# A nanobody on the helical face of a DUF3788 protein

The surface covered by this nanobody was built mostly of helices, with a short loop alongside, and mixed hydrophobic side chains with polar and charged ones. It belonged to a DUF3788 domain-containing protein from Spirochaetia, and the sequence used may be a single domain of that protein. All structures and binding outcomes here came from computation, and none was measured.

Target sequence: MQWHEAFGEKHQPSWQDIRTYVGKGVVLWDELNSYLSTLCGKEGDLSYSSCAAQPGWNVKYRKGGKSLCTLYPMQEFFITLVVIGIKEESSVFHLIAEGALNEYVIGLFTHARPMAIGRWLMIEVRDGTILRDVQTLVALRLQAGGR

Starting nanobody: QVQLQESGGGLVMTGGSLRLSCAVSGRTLIPLSMAWFRQAPGKEREFVSGMQWIDGKTYSADSVKDRFTISRDKTKNTVYLQMNSLKPEDTAVYYCAASLVYLGPPIRRPESYSYWGQGTQVTVSS

The two are predicted to dock like this:
Amino acid sequence: MQWHEAFGEKHQPSWQDIRTYVGKGVVLWDELNSYLSTLCGKEGDLSYSSCAAQPGWNVKYRKGGKSLCTLYPMQEFFITLVVIGIKEESSVFHLIAEGALNEYVIGLFTHARPMAIGRWLMIEVRDGTILRDVQTLVALRLQAGGR
Amino acid sequence: QVQLQESGGGLVMTGGSLRLSCAVSGRTLIPLSMAWFRQAPGKEREFVSGMQWIDGKTYSADSVKDRFTISRDKTKNTVYLQMNSLKPEDTAVYYCAASLVYLGPPIRRPESYSYWGQGTQVTVSS
């Protein structure tokens, strides 16, 4: 059953409902949410999306008015959207030159179309190495915000 | 690129304290993971304590976790190692290491780090 079918707009899931759906991805899910809540000083916000590409309840993290990322529950894993804008772009190129990012993430970045607010990276998080790349990218986004 | 400069080493009596500093400089990104390693004569370099810069999460080797504390000063781009209750077996060259990425558990592994300081000698006498 897809996520938005299990929990429609009028049926908001609990945090445990999300963890149950994410299944074997739960260790990585908990680790990322702990990291993000520490950076933001609060839990993520649940928000419902009717977008056909990614429908259902998702978890949003913001700090200082800036969106850091959005988490989309998937069956046995999750997706993290990180927007890489002009302020972060040179830092990402620097990491690529240093060989510091996983090839999967590099591919997402290099193939993503630059839009008005930046590149939209929909990162499938299935193992710890990809999770650490997400943590790195979120940190770059936070630092580029002038904090 | 990233340059690391350790300071604060020296000679101290058993039971004494020292604070090591690692200053980060260069035109590049501030490292997201930093750690202290040490190497005594005839031994391999070993992990002492590490820190994730952005969220402040810390890690320590069991042998030092109740005596050594890693900390940071974001305004000075400096990481510190407070060493208390020093013992002769703490005698070593202490190295600061840095990685541009968030390491997680591999923070304990010396091969995770691309940048190293030149080291500062700590000698603990009886």

Numbering runs sequentially along each chain and follows no antibody scheme. Residues belong to the nanobody unless marked as the target's. Each mutant was made from, and compared with, the best design so far, called the incumbent.

## L32Q + P106E

L32 in CDR1 lay against target T136 and A139, while P106 in CDR3 had no lasting partner. Predicted affinity was higher, and the mutant became the incumbent.

Q32 stayed against target T136 and hydrogen-bonded to its backbone, E106 formed a salt bridge with target R132, and D55 slipped off target Y35. Either new polar interaction could have supplied the gain.

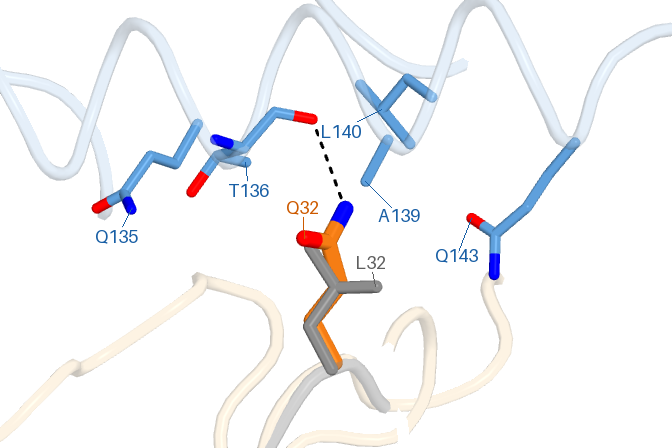
L32Q near target T136 and A139, with the old side chain gray, the new one orange and target residues blue. Dashes in these pictures mark polar contacts in a single prediction; the text counts only contacts that most of the models share.

## W53N

W53 in CDR2 only grazed target Q143. Asparagine was predicted to strengthen binding and was carried forward.

N53 found no stable partner, and neighbouring I54 lost touch with target Q143. The contacts did not explain the gain, though shedding a bulky, little-used ring may have helped the loop settle.

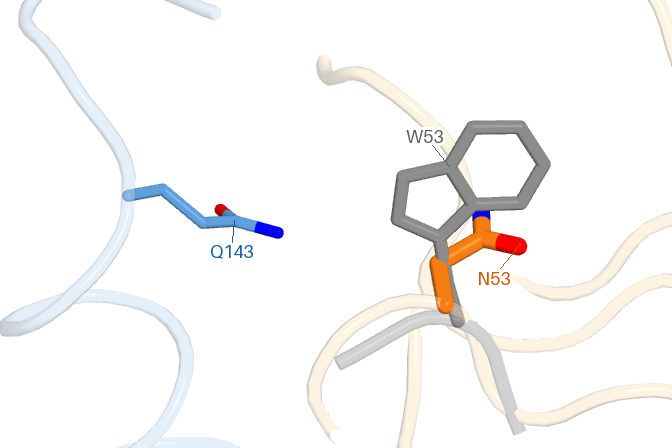
W53N beside target Q143.

## L29F + L100F

L29 in CDR1 rested on target S91, H94 and L95, and L100 in CDR3 on target L95 and E98. The mutant underperformed in silico and was dropped.

F29 kept only target S91, and F100 merely brushed target L95 and T136. R27 gained a salt bridge to target E98, and Y115 settled against that glutamate. The rigid rings probably fitted around target L95 less well than the leucines had.

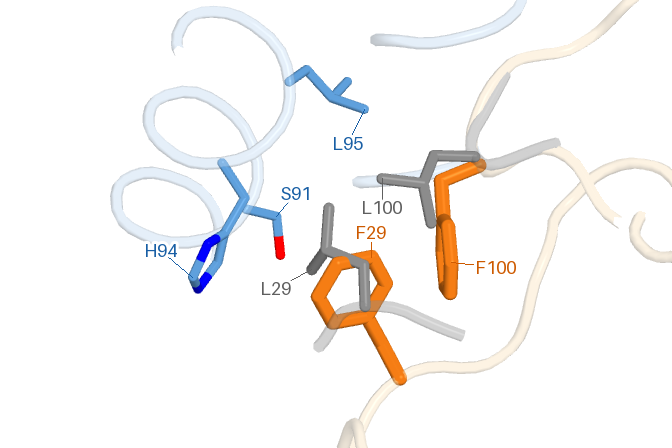
L29F + L100F near target S91, H94 and L95, with the old binder overlaid on the new pose.

## D55I + L103Y

D55 in CDR2 had an on-and-off contact with target Y35, and L103 in CDR3 skimmed target R132. Together the changes were predicted to be strongly deleterious, and the incumbent stayed.

No reliable binding pose emerged, so neither change could be singled out.

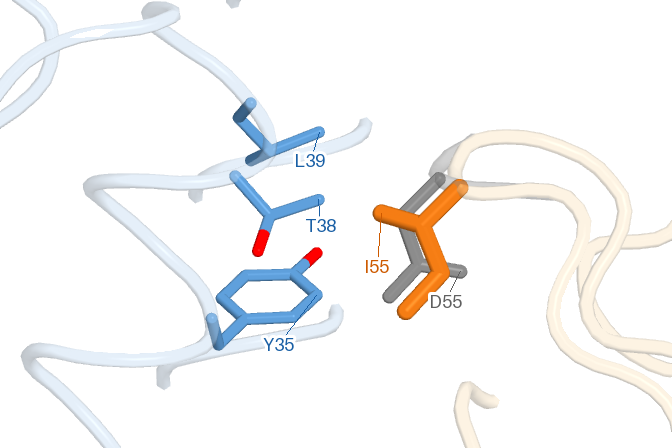
D55I near target Y35, T38 and L39.

## L29E

This change put a charge in place of the leucine lying on target S91, H94 and L95. Predicted affinity was lower, so L29 remained.

E29 made only glancing contact with target S91 and R147. A carboxylate is costly to strip of water, which probably made it a poor match for this largely nonpolar patch.

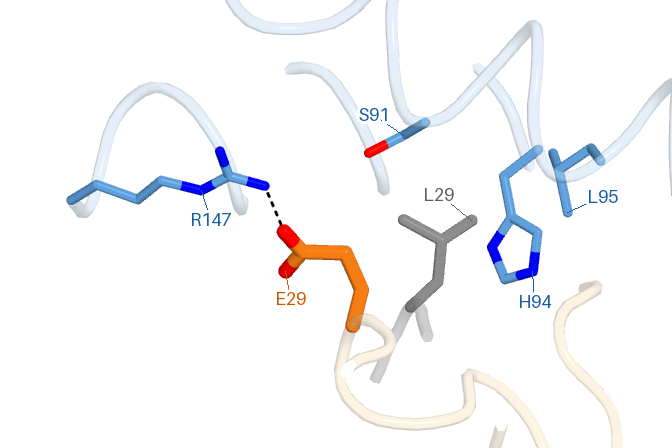
L29E among target S91, H94, L95 and R147.

## L103D + P105G

Both L103 and P105 in CDR3 touched target R132 only lightly. The pair was predicted to weaken binding greatly and was discarded.

The mutant could not be placed on the target with confidence. Trading rigid proline for flexible glycine may have loosened the loop, though the aspartate could equally have been responsible.

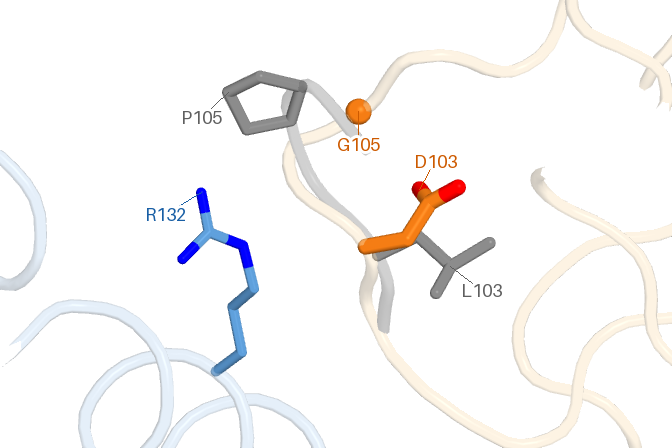
L103D + P105G beside target R132.

## V101L + P105S

V101 in CDR3 sat against target A100 and T136, and P105 lay at the fringe of target R132. This mutant underperformed badly in silico and was not kept.

L101 retained the valine's partners, while S105 had none. Such small differences did not account for the loss, although removing the proline may again have affected loop shape.

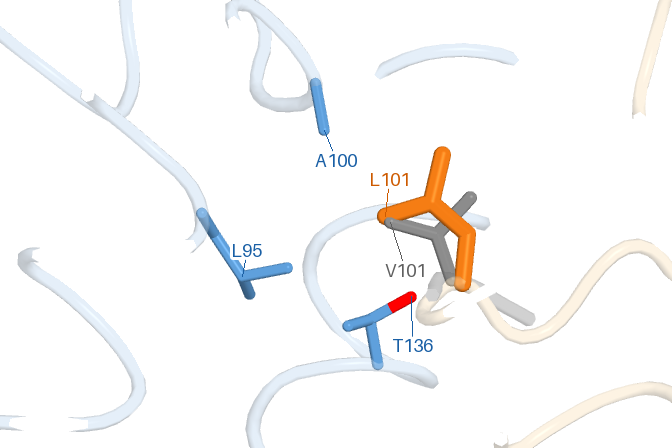
V101L near target L95, A100 and T136.

## I54V + V101S

I54 in CDR2 nestled among target Y35, L39, A139 and L142, while V101 met target A100 and T136. Predicted affinity was much lower, leaving the incumbent in place.

V54 no longer reached target L142. S101 hydrogen-bonded to the backbone of target A100 but gave up the valine's packing, and Q32 left target T136 for a hydrogen bond with target Q143. The new bonds apparently did not repay the lost contacts.

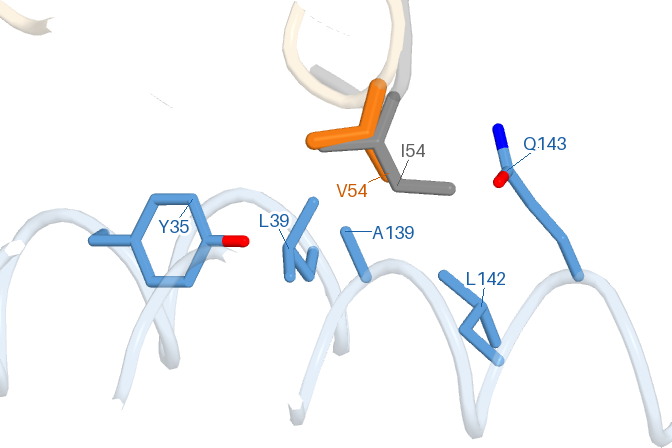
I54V among target Y35, L39, A139 and L142.

## L29F + D55G

L29 covered target S91, H94 and L95, and D55 bordered target Y35. The changes were predicted to be highly deleterious and were set aside.

F29 kept the leucine's partners and added target L140. Y102 and E106 engaged target R132, the latter through a salt bridge that had not persisted in the incumbent. However, G55 scarcely reached target L39, and I54 came off target Y35. Disturbance of CDR2 may have outweighed the added contacts.

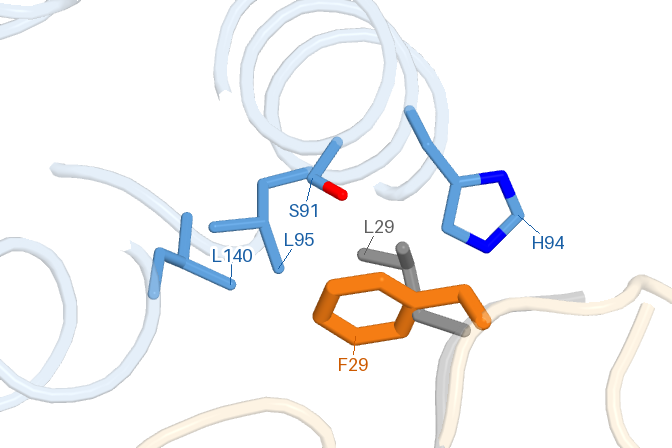
L29F near target S91, H94, L95 and L140.

## T28W + V101R

T28 in CDR1 had no regular partner, and V101 lay on target A100 and T136. The mutant outperformed the incumbent in silico and replaced it.

W28 laid its ring against target H94. R101 still rested on target A100, hydrogen-bonded to the backbones of target A100 and T129, and formed a salt bridge with target D133. Arginine plausibly suited this spot because its nonpolar stem can pack while its charged tip reaches polar groups, but the tryptophan may have shared the credit.

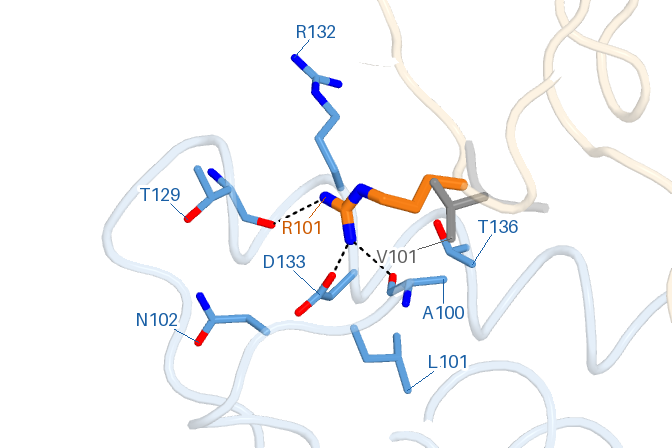
V101R near target A100, T129 and D133.

## Y102T

Y102 in CDR3 lay against target Y35 and Q135, with its backbone hydrogen-bonded to target T136. Threonine was predicted to weaken binding sharply and was rejected.

T102 preserved the backbone bond and the contact with target Q135 but lost target Y35, which D55 now touched. As this change stood alone, it suggested that the tyrosine ring's reach to target Y35 mattered greatly.

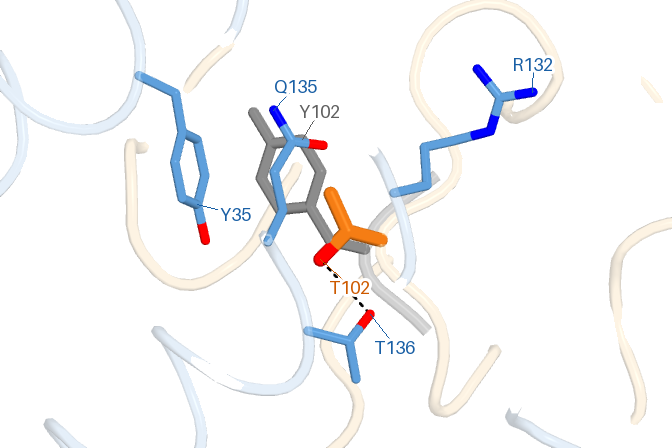
Y102T near target Y35, Q135 and T136.

## I54L + Y102D

I54 occupied the patch of target Y35, L39, A139 and L142, and Y102 contacted target Y35, Q135 and T136. Predicted affinity was far lower, and the incumbent stood.

No dependable pose was found. Losing the tyrosine ring may have been enough, so the effect of leucine remained unknown.

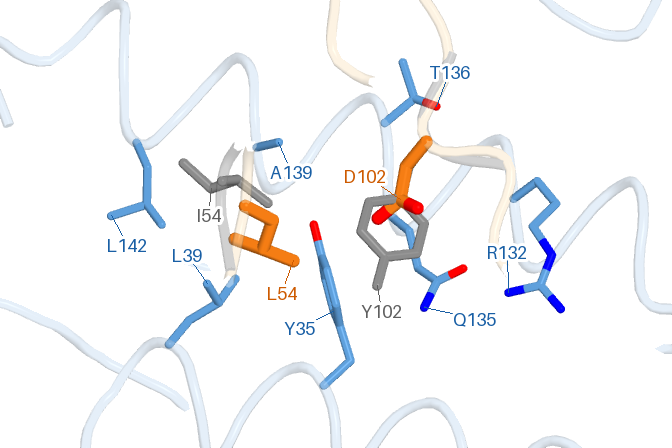
I54L + Y102D near target Y35, L39, Q135 and L142, with the mutant overlaid on the earlier design's pose.

## L100F + L103G

L100 leaned on target L95 and E98, whereas L103 hardly met target R132. In silico the mutant underperformed by a wide margin, and it was abandoned.

F100 kept the leucine's partners. The G103 backbone hydrogen-bonded to target R132, and R101 also settled against that arginine, but Q32 lost its hold on target T136. A rearranged CDR3 may have displaced the glutamine.

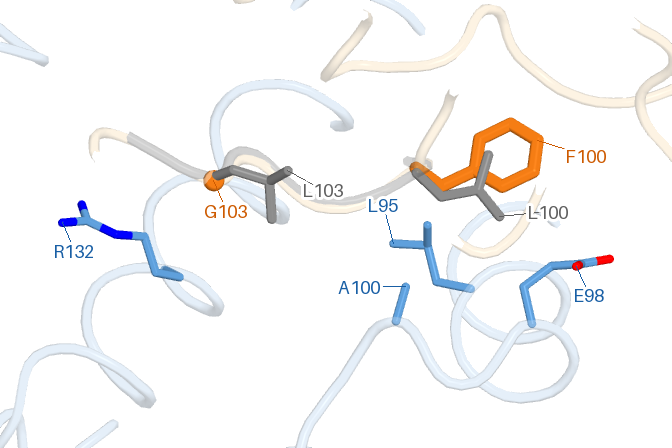
L100F + L103G near target L95, E98 and R132.

## Q32D + R101Y

Q32 bonded to the backbone of target T136, and R101 linked target A100, T129 and D133. Replacing both was predicted to be severely deleterious, so both were retained.

The mutant had no credible pose. Aspartate lacks glutamine's side-chain donor and tyrosine cannot form a salt bridge, so both polar anchors were probably compromised.

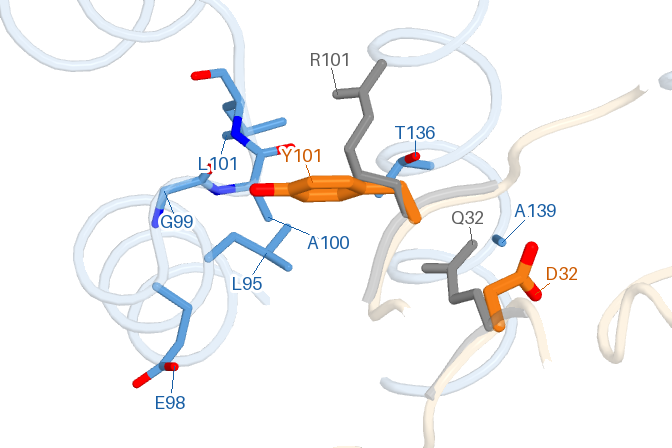
Q32D + R101Y near target A100 and T136, with the mutant overlaid on the earlier design's pose.

## W28Y + R101H

W28 rested on target H94, while R101 engaged target A100, T129 and D133. The mutant had much lower predicted affinity and went no further.

The pose shifted. Y28 touched target S90 and H94, and its backbone bonded to target S91. H101 met target A100 and R132 and bonded to target T136, without reaching target T129 or D133. Q32 moved from target T136 to target Y35 and A139, I54 lost target A139, and I30 met target Q143. Shorter and mostly uncharged, histidine probably could not anchor the loop as arginine had.

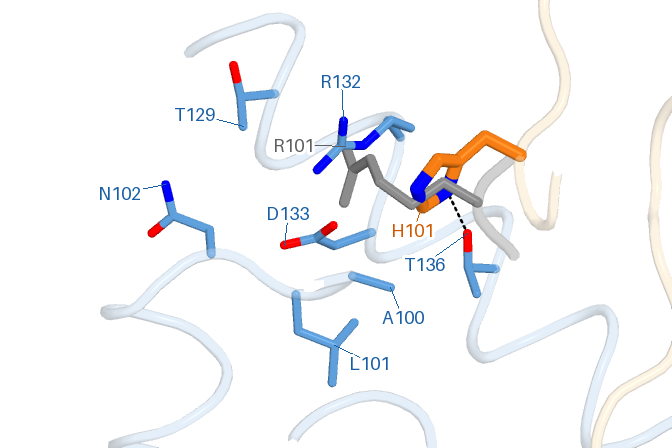
R101H near target A100, T129, R132, D133 and T136.

## L100Y + Y115P

L100 contacted target L95 and E98, and Y115 in CDR3 hydrogen-bonded to that same glutamate. The changes were predicted to weaken binding and were not adopted.

Y100 held the leucine's contacts, but P115 had no steady partner. The missing hydrogen bond was a plausible cause, although proline may also have strained the loop.

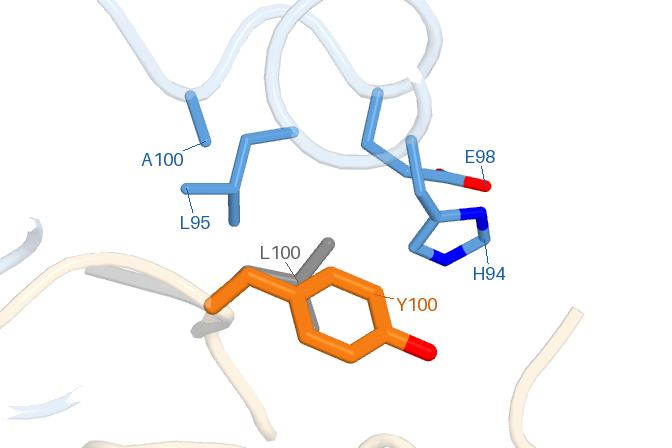
L100Y near target L95 and E98.

## I54V

This time the isoleucine among target Y35, L39, A139 and L142 was shortened on its own. The change was predicted to be neutral, and the incumbent kept I54.

V54 lost only target L142, so that contact seemed dispensable. This pointed to V101S as the likelier cause of the earlier I54V + V101S loss, although the incumbent had since changed.

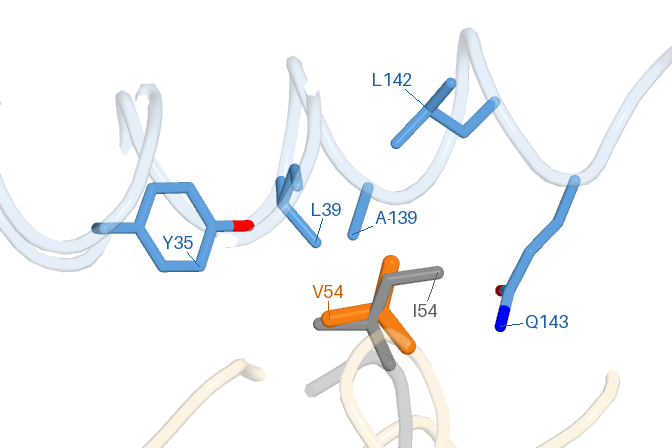
I54V beside target Y35, L39, A139 and L142.

## T28W + L32Q + W53N + V101R + P106E

The best design carried these changes and far outperformed the starting nanobody in silico, with a confidently modelled interface. Framework Q1 also touched target E98, while the E106 salt bridge was not among the lasting contacts.

Final sequence: QVQLQESGGGLVMTGGSLRLSCAVSGRWLIPQSMAWFRQAPGKEREFVSGMQNIDGKTYSADSVKDRFTISRDKTKNTVYLQMNSLKPEDTAVYYCAASLRYLGPEIRRPESYSYWGQGTQVTVSS

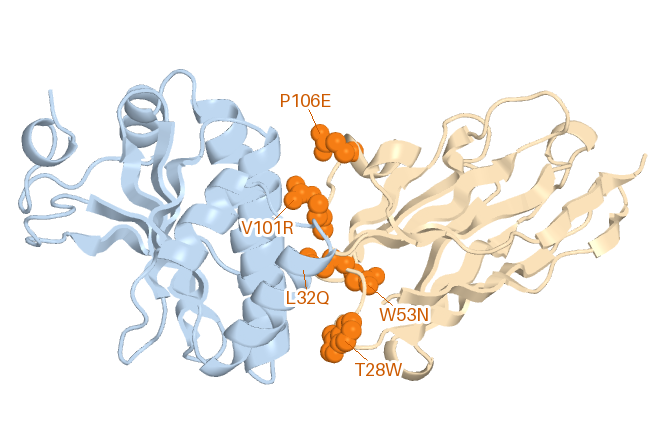
The whole final complex, with the target pale blue, the binder pale orange and side chains that differ from the start as orange spheres.

## What this target wants from a binder

The predictions favored hydrophobic contacts on both flanks of a polar centre. On one flank, they favored a tyrosine at 102 and a branched aliphatic residue, isoleucine or valine, at 54, both against target Y35. On the other, they favored leucines at 29 and 100 around target L95, with W28 on target H94 and Y115 bonded to target E98. In the centre, they favored glutamine at 32 for the backbone of target T136 and arginine at 101 for target A100, T129 and D133, although each arrived with a second change. At 53, asparagine was preferred to tryptophan.

The clearest things to avoid, by these predictions, were a negative charge at 29 and loss of the ring at 102. Aromatic replacements at 29 or 100 and changes to D55, L103 or P105 appeared only in losing pairs, so they deserve caution even though none was tested alone.